The target is a bacterial dienelactone hydrolase domain-containing protein: MKRPLYFIGLMFVVAAAHAEVQGKEVSYEADGTRLKGYVAYDDAVQGKRPGVLVVHEWWGLNDYARKRARMLAQQGYTALALDMYGNGKMAHHPDDAQKFSSEVSQNEALAKARFEAALALLKQQKTVDADNIGAIGYCFGGSVVLNMARLGEPLKVVESFHGGLKTSHPAEPGVVKARLASFTGEADPFIPAEQVAAFRQEMEKAGVTPLVVTYPGAMHSFTSPDADKLGKEFKLPMAYDAAADKDSWSKGMALMSEAFKAK

The starting binder is a 119-residue nanobody: QWQLVESGGGLVQAGGSLRLSCTASGFGSRPDLMGWYRQTAGNEREWVAFISRLGSTKYADSVKGRFTISRDNAKNTVYLQMNSLKPEDTAVYYCAAFDVGEYFRLAYWGQGTPVTVSS

The two are predicted to dock like this:
């Protein structure tokens, strides 16, 4: 008497099990401002796993940031793509991107509060080992995660992809807890070679040997497939570099794996 | 906050030269990166050249070999020497300054200086 139902059930279960990493829009708050994030994880992974924050480009929490969260989930992590702008706000033109990023960059306390709210939310995820947290960031988000590392946030690994490296508040010796990486395009006019050198020197003085990688010919936003289109549309010095994108991700994930296995 | 004042624009015949200047003033440290953008009617601004505090330069492909950016840090001034000008170089030229390194904080713009290259 069980001809048809178990075939349907088996087909559905098999299809669902092979379909995708789980992704979920989430809502949280910092200092009375609603923030809208995206959590990604692989529900086939058993037990608690490291958690990784993703900080978006100056465009805001868009599909690119969500894609990077899903890529981290494919590596076996739980990822949270966070909201630095508030209320899920996104920029579609450089003028708005400048406005929204300036609101954050002019207010370090705001940036810290929003990062820490996301950190707390990530630590509360049932899939996350709260003692094993990292962060990555792209463009604007690269600068954010490096500054959080400089503040001594409890992160095991922090990785910046085409993010600004300069700061007016250099890391103090012994304060940075994280392993660090920076990935920079050598053709990126926003991040000149002397800024990369200064970052390396700062971190060595602070007691951290960062992984510093540069890519000949790569411009700003070299990890973003849309950078060519946006660079042409808005006449910005941005371009996708597939080789640099793949290499930076490979090296970034190797360092991250190392950092989470330590101790 | 930075204030940027451009000068040196004007009308020139194709093949000619112009030298643009931009003086930055304001409180605090010197900008990390200064440069020039240009804008033609109906289009977005496009970058032309950048120069870092220490003199590292970048140029758009369309101007390489014809334009030279330079910087006088004592005067907080950048210059754009524009040689072998073409009608396609006709645009409003904007000076830009960037305080990069802490969250890509601010881009500052001058008022723009018009450049017309006649054929």
């Amino acid at each position: 008497m069980k001809r048809p139902l178990y075939f349907i059930g088996l087909m559905f279960v098999v299809a669902a099990a092979h379909a995708e990493v789980q992704g979920k829009e989430v809502s949280y708050e910092a200092d009375g401002t609603r923030l809208k994030g995206y959590v990604a994880y692989d529900d086939a992974v058993q037990g608690k796993r490291p958690g990784v924050l993703v900080v978006h480009e100056w465009w805001g929490l868009n599909d690119y940031a969500r894609k990077r969260a899903r890529m981290l989930a494919q590596q076996g992590y739980t990822a949270l793509a966070l909201d630095m702008y508030g209320n899920g706000k996104m920029a579609h033109h450089p003028d708005d991107a400048q406005k929204f990023s300036s609101e954050v960059s002019q207010n370090e306390a705001l940036a810290k509060a929003r990062f820490e709210a996301a950190l707390a939310l990530l630590k509360q995820q049932k899939t996350v080992d709260a003692d094993n947290i990292g962060a990555i960031g792209y463009c604007f988000g690269g600068s954010v995660v490096l500054n959080m590392a400089r503040l001594g946030e409890p992160l095991k690994v922090v990785e910046s992809f085409h993010g600004g490296l300069k700061t007016s508040h250099p890391a103090e010796p012994g304060v940075v807890k994280a392993r660090l990486a920076s990935f920079t395009g050598e053709a990126d006019p926003f991040i000149p070679a002397e800024q990369v050198a200064a970052f390396r020197q700062e971190m060595e003085k602070a007691g951290v040997t960062p992984l510093v990688v540069t890519y000949p010919g790569a411009m700003h936003s070299f990890t973003s497939p849309d950078a060519d289109k946006l660079g042409k549309e808005f006449k910005l010095p941005m371009a996708y570099d597939a080789a640099a994108d793949k290499d930076s991700w490979s090296k970034g994930m190797a360092l991250m794996s190392e950092a989470f296995k330590a101790k | 906050q930075w204030q940027l004042v451009e000068s040196g624009g004007g009308l020139v015949q194709a093949g000619g030269s112009l030298r643009l200047s931009c003086t930055a003033s304001g409180f605090g440290s010197r900008p990390d990166l200064m440069g020039w953008y240009r804008q033609t009617a109906g289009n977005e601004r496009e970058w032309v050249a950048f120069i870092s505090r220490l003199g590292s330069t970048k140029y758009a492909d369309s101007v390489k070999g014809r334009f030279t950016i330079s910087r006088d840090n004592a005067k907080n001034t950048v210059y754009l020497q524009m040689n072998s000008l073409k009608p396609e170089d006709t645009a409003v030229y904007y000076c830009a300054a960037f305080d990069v390194g802490e969250y890509f904080r601010l881009a500052y713009w001058g008022q723009g200086t018009p450049v017309t290259v006649s054929s």

Residues are numbered sequentially along each chain, not by an antibody scheme. Nothing here is measured: all structures and effects on binding are computed predictions.

The site includes a nonpolar target loop carrying Pro189, Phe190 and Pro192, against which the binder sets Leu33 from CDR1 and Phe50 and Ser52 from CDR2. Ser52 also hydrogen-bonds to target Glu194. In CDR3, Glu102 hydrogen-bonds along the target loop from Lys166 to Ser168, while Tyr103 and Phe104 reach target Phe140 and His220, respectively. Framework Trp47 lies against target Leu236 and Pro237. Each mutant is compared with the parent sequence, meaning the best design so far.

## G101S/Y103Q

The CDR3 mutant G101S/Y103Q leaves predicted affinity about the same. Gly101 only grazes the region around target Lys166, and serine finds no steady partner. Gln103 gives up the tyrosine's contacts with target Phe140, Ser143 and Val144 but adds a hydrogen bond to target Ser105, suggesting that the ring is replaceable. Neither mutation is kept.

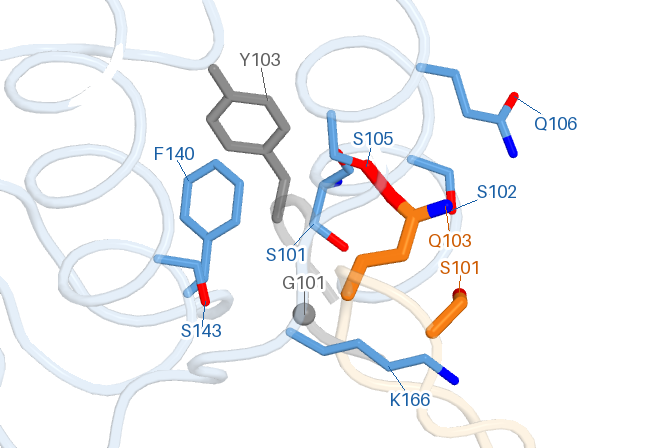
G101S/Y103Q near target Ser105, Phe140 and Lys166, with old side chains gray, new ones orange and target residues blue. Throughout, dashed lines are the polar contacts of just the one model drawn; the description keeps to bonds found in a majority of the models.

## S52K/Y103W

S52K/Y103W, spanning CDR2 and CDR3, is predicted to bind worse and is dropped. The mutant cannot be placed reliably, so its contacts are unknown. Lysine might seem a natural partner for target Glu194, but it may be too long for the serine's place beside target Pro192. The larger ring at binder position 103 could also contribute.

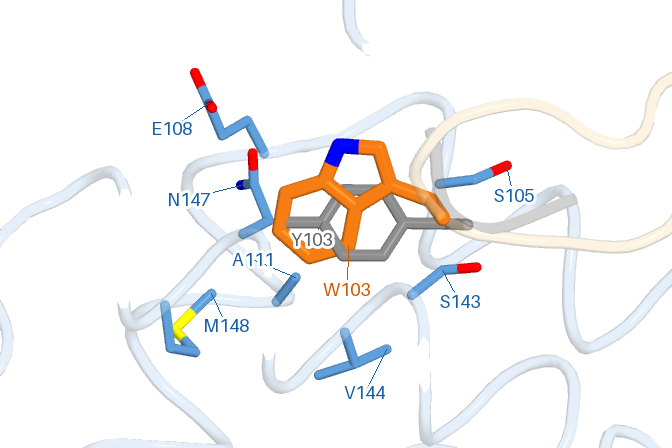
Y103W with target Ser105, Ser143, Val144 and Asn147.

## S52K/L106V

With S52K/L106V, predicted affinity again decreases, and the parent sequence stands. The binding geometry is uncertain. CDR3 Leu106 only skims target Gln98, Ser102 and Gln106 in the parent, so suspicion falls on the recurring lysine, although neither mutant isolates it.

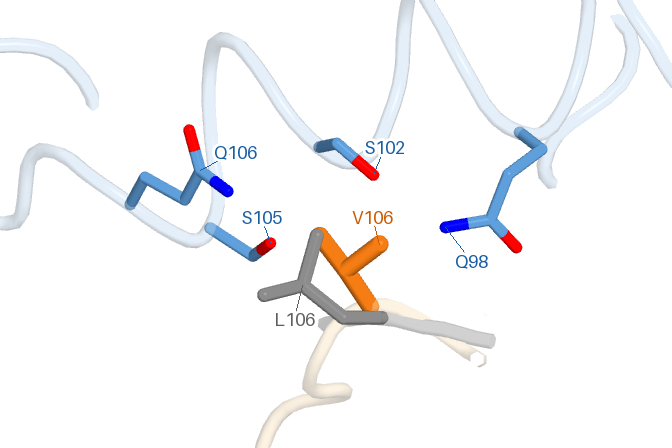
L106V laid onto the parent's pose, beside target Gln98, Ser102 and Gln106.

## L33W

The CDR1 mutation L33W is predicted to be harmful and is not kept. Leu33 makes a nonpolar contact with target Phe190, whereas the mutant has no dependable docked arrangement. Tryptophan is also hydrophobic, so its bulky, rigid ring is the likelier problem.

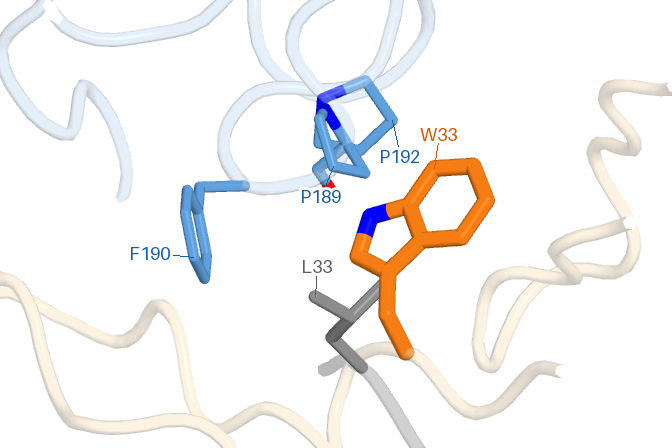
L33W beside target Pro189, Phe190 and Pro192.

## S52Y

The S52Y mutant is expected to be a weaker binder and is set aside. Its position on the target is unresolved. Tyrosine retains a hydroxyl but holds it much farther from the backbone. As with lysine, a large side chain probably cannot reproduce the serine's close fit to target Pro192 and Glu194.

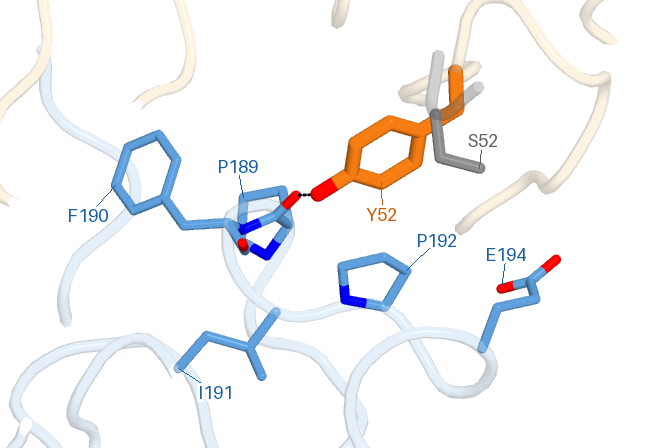
S52Y with target Phe190, Pro192 and Glu194.

## K58N/F104I

Predicted affinity increases with K58N/F104I, which becomes the parent sequence. In CDR2, Asn58 keeps the lysine's contact with target Pro189 and its hydrogen bond to the backbone of target Glu186, and also bonds to the backbone of Ala187. A short amide is well suited to such exposed peptide groups.

In CDR3, Ile104 still touches target Phe190 and His220 but loses the phenylalanine's reach to Cys139, Gly163, Gly164 and Ile191. Elsewhere, binder Trp47 gains target Met219. Either mutation, or both, could account for the improvement.

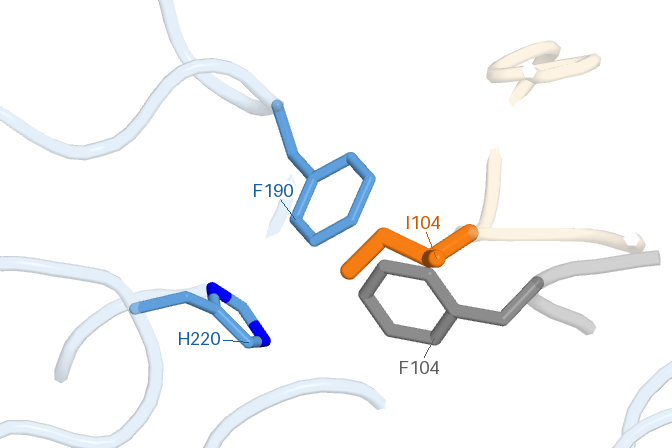
F104I beside target Phe190 and His220, with the old binder laid onto the new pose.

## L106S

L106S is predicted to bind worse, so leucine stays. In the current parent, Leu106 rests against target Gln98 and hydrogen-bonds to it through the backbone. Serine could in principle keep that bond, which points to lost nonpolar bulk or an altered CDR3 shape, but the mutant's structure is too uncertain to tell.

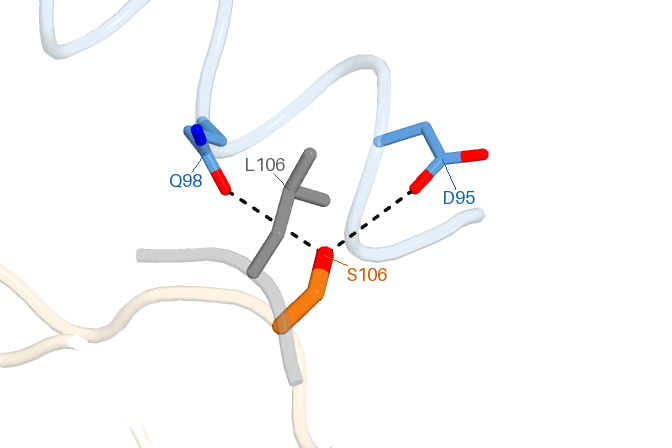
L106S near target Asp95 and Gln98.

## Y103R/R105G

Y103R/R105G is predicted to be harmless but offers no clear gain, and the parent is retained. Arg103 lies along target Ser105 and Gln106, leaving the tyrosine's contacts with Phe140 and Ser143 behind. Gly105 only brushes target Trp58 and Gln98, where arginine leaned on the latter. Neither original CDR3 side chain appears essential.

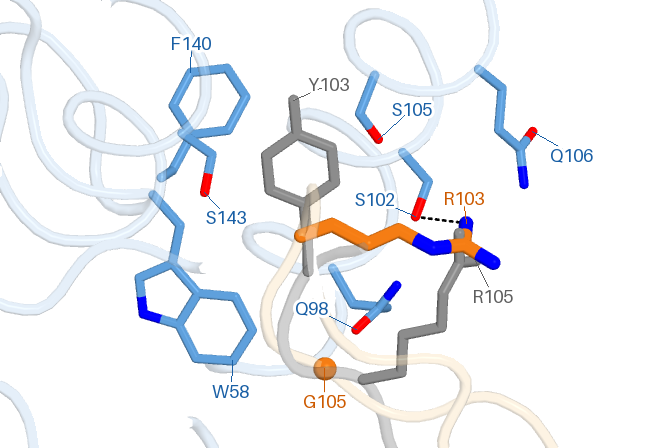
Y103R/R105G with target Gln98, Ser105, Gln106 and Phe140.

## I104G/R105P

Predicted affinity decreases for I104G/R105P, which is discarded. It removes the side chains that meet target Phe190, His220 and Gln98, and no trustworthy complex emerges. Flexible glycine next to constrained proline may also reshape CDR3, and their effects cannot be separated.

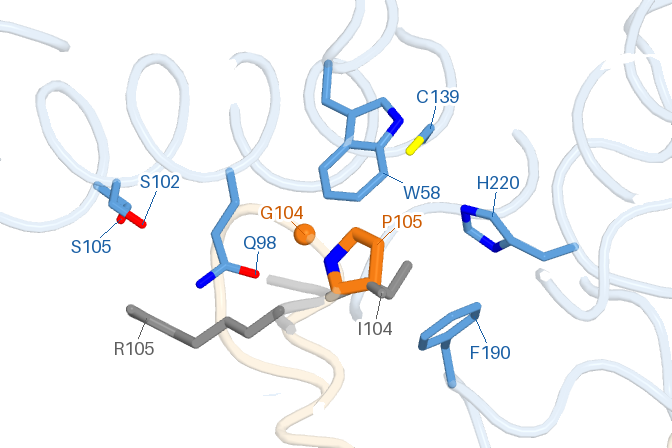
I104G/R105P near target Gln98, Phe190 and His220.

## V100L

V100L, in CDR3, is predicted to be helpful and joins the parent sequence. Valine touches target Phe190, and the longer leucine also reaches Pro192, plausibly covering this nonpolar loop more fully. The binder shifts as well: its Asp32, Glu44 and Glu46 regain contacts with target Lys166, His93 and Lys235, respectively, while its Ile104 leaves target His220. Some of the benefit may come from that repositioning.

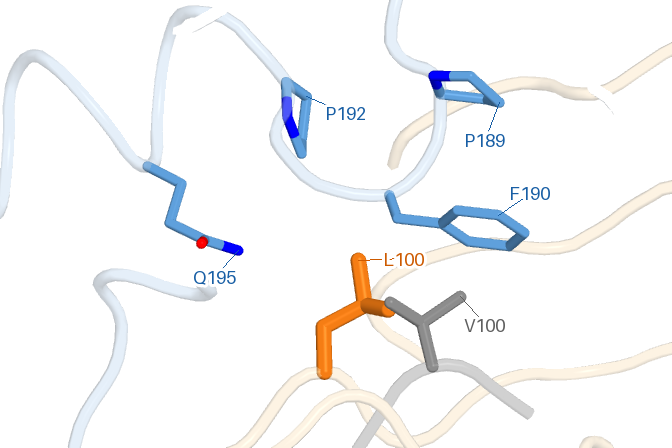
V100L beside target Pro189, Phe190 and Pro192.

## R105A

The R105A mutant is expected to bind about as well as its parent and is not adopted. In the shifted pose, Arg105 has only glancing contact with target Gln98 and Ser105, so there seems little to lose. Alanine settles against target Phe190 while binder Ile104 loses that contact, perhaps an even exchange.

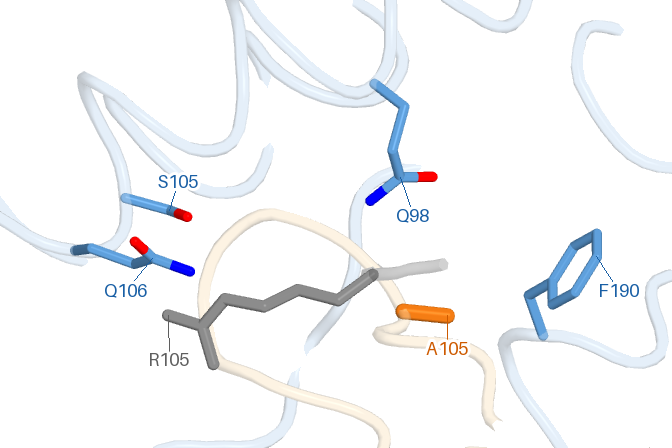
R105A with target Gln98, Ser105 and Phe190.

## L54G/Y103G

L54G/Y103G is predicted to bind better, and both mutations are carried forward. In CDR2, Gly54 loses the leucine's side-chain contact with target Glu194 but preserves the backbone hydrogen bond. Gly103 gives up the tyrosine's packing against target Ser105, Phe140, Ser143 and Val144, along with its hydrogen bond to Asn147.

These losses do not explain a gain. Glycine may let the loops settle differently: binder Ile104 moves from target Phe190 to Gln106, binder Arg105 takes up Phe190, and binder Leu100 leaves target Pro192. Neither glycine can be credited alone.

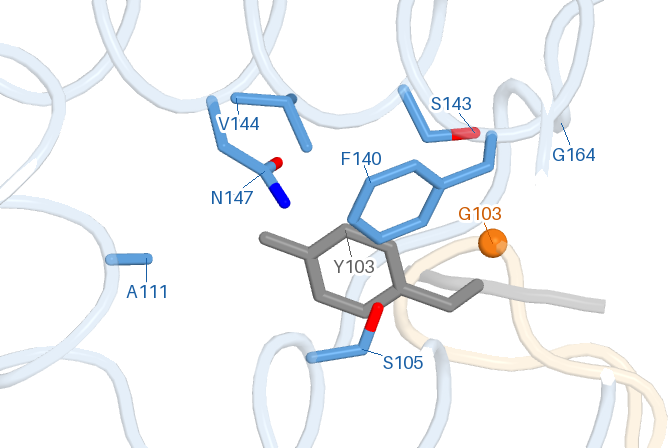
Y103G with target Ser105, Phe140, Ser143, Val144 and Asn147.

## S52G/E102D

Predicted affinity decreases sharply with S52G/E102D, and the parent stands. Gly52 loses both the contact with target Pro192 and the hydrogen bond to Glu194. Asp102, though shorter than glutamate, maintains the hydrogen bonds to target Lys166, Thr167 and Ser168. The missing serine is therefore the likelier cause, although a cost from aspartate cannot be excluded.

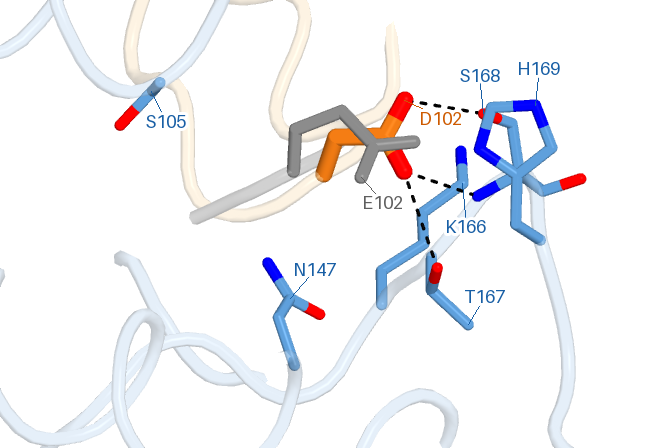
E102D beside target Lys166, Thr167 and Ser168.

## G101R

The CDR3 mutant G101R is expected to be a stronger binder and becomes the parent sequence. Glycine scarcely reaches target Lys166, whereas arginine lies against it. Both side chains are positive, so the benefit plausibly comes from contact between their hydrocarbon stems, with binder Asp32 offsetting the lysine's charge through a salt bridge.

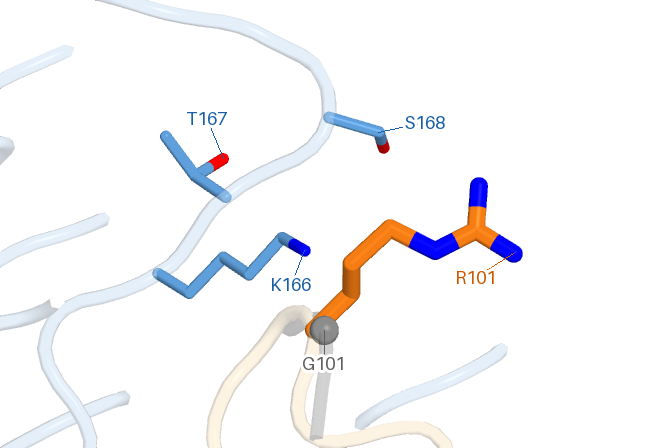
G101R beside target Lys166, Thr167 and Ser168.

## The resulting design

The best design carries L54G/K58N/V100L/G101R/Y103G/F104I. It is predicted to bind far better than the starting nanobody, and its interface is modelled with confidence.

Its sequence is: QWQLVESGGGLVQAGGSLRLSCTASGFGSRPDLMGWYRQTAGNEREWVAFISRGGSTNYADSVKGRFTISRDNAKNTVYLQMNSLKPEDTAVYYCAAFDLREGIRLAYWGQGTPVTVSS

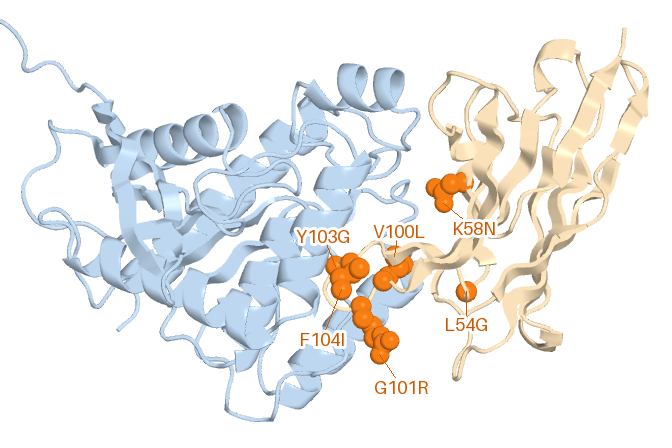
The whole final complex, with the target pale blue, the binder pale orange and side chains that differ from the start as orange spheres.

## What this target wants

The predictions favor nonpolar cover for target Pro189 and Phe190, supplied by binder Leu33, Phe50, Phe98 and Leu100. Leucine is preferred to tryptophan at position 33 and to valine at 100. Framework Trp47 covers another patch, at target Met219, Leu236 and Pro237.

Around these, the predictions favor closely fitted polar groups. Binder position 52 appears to need a small hydroxyl side chain for target Glu194, since every mutant that replaces the serine fares worse. Binder Asn58 meets the target backbone, the acidic Glu102 bonds to target Thr167 and Ser168, and Asp32 and Arg101 of the binder both engage target Lys166.

Binder positions 54, 103 and 105 can do without large side chains. The changes to avoid are added bulk at 33 or 52, serine at 106, and the pairs I104G/R105P and, above all, S52G/E102D.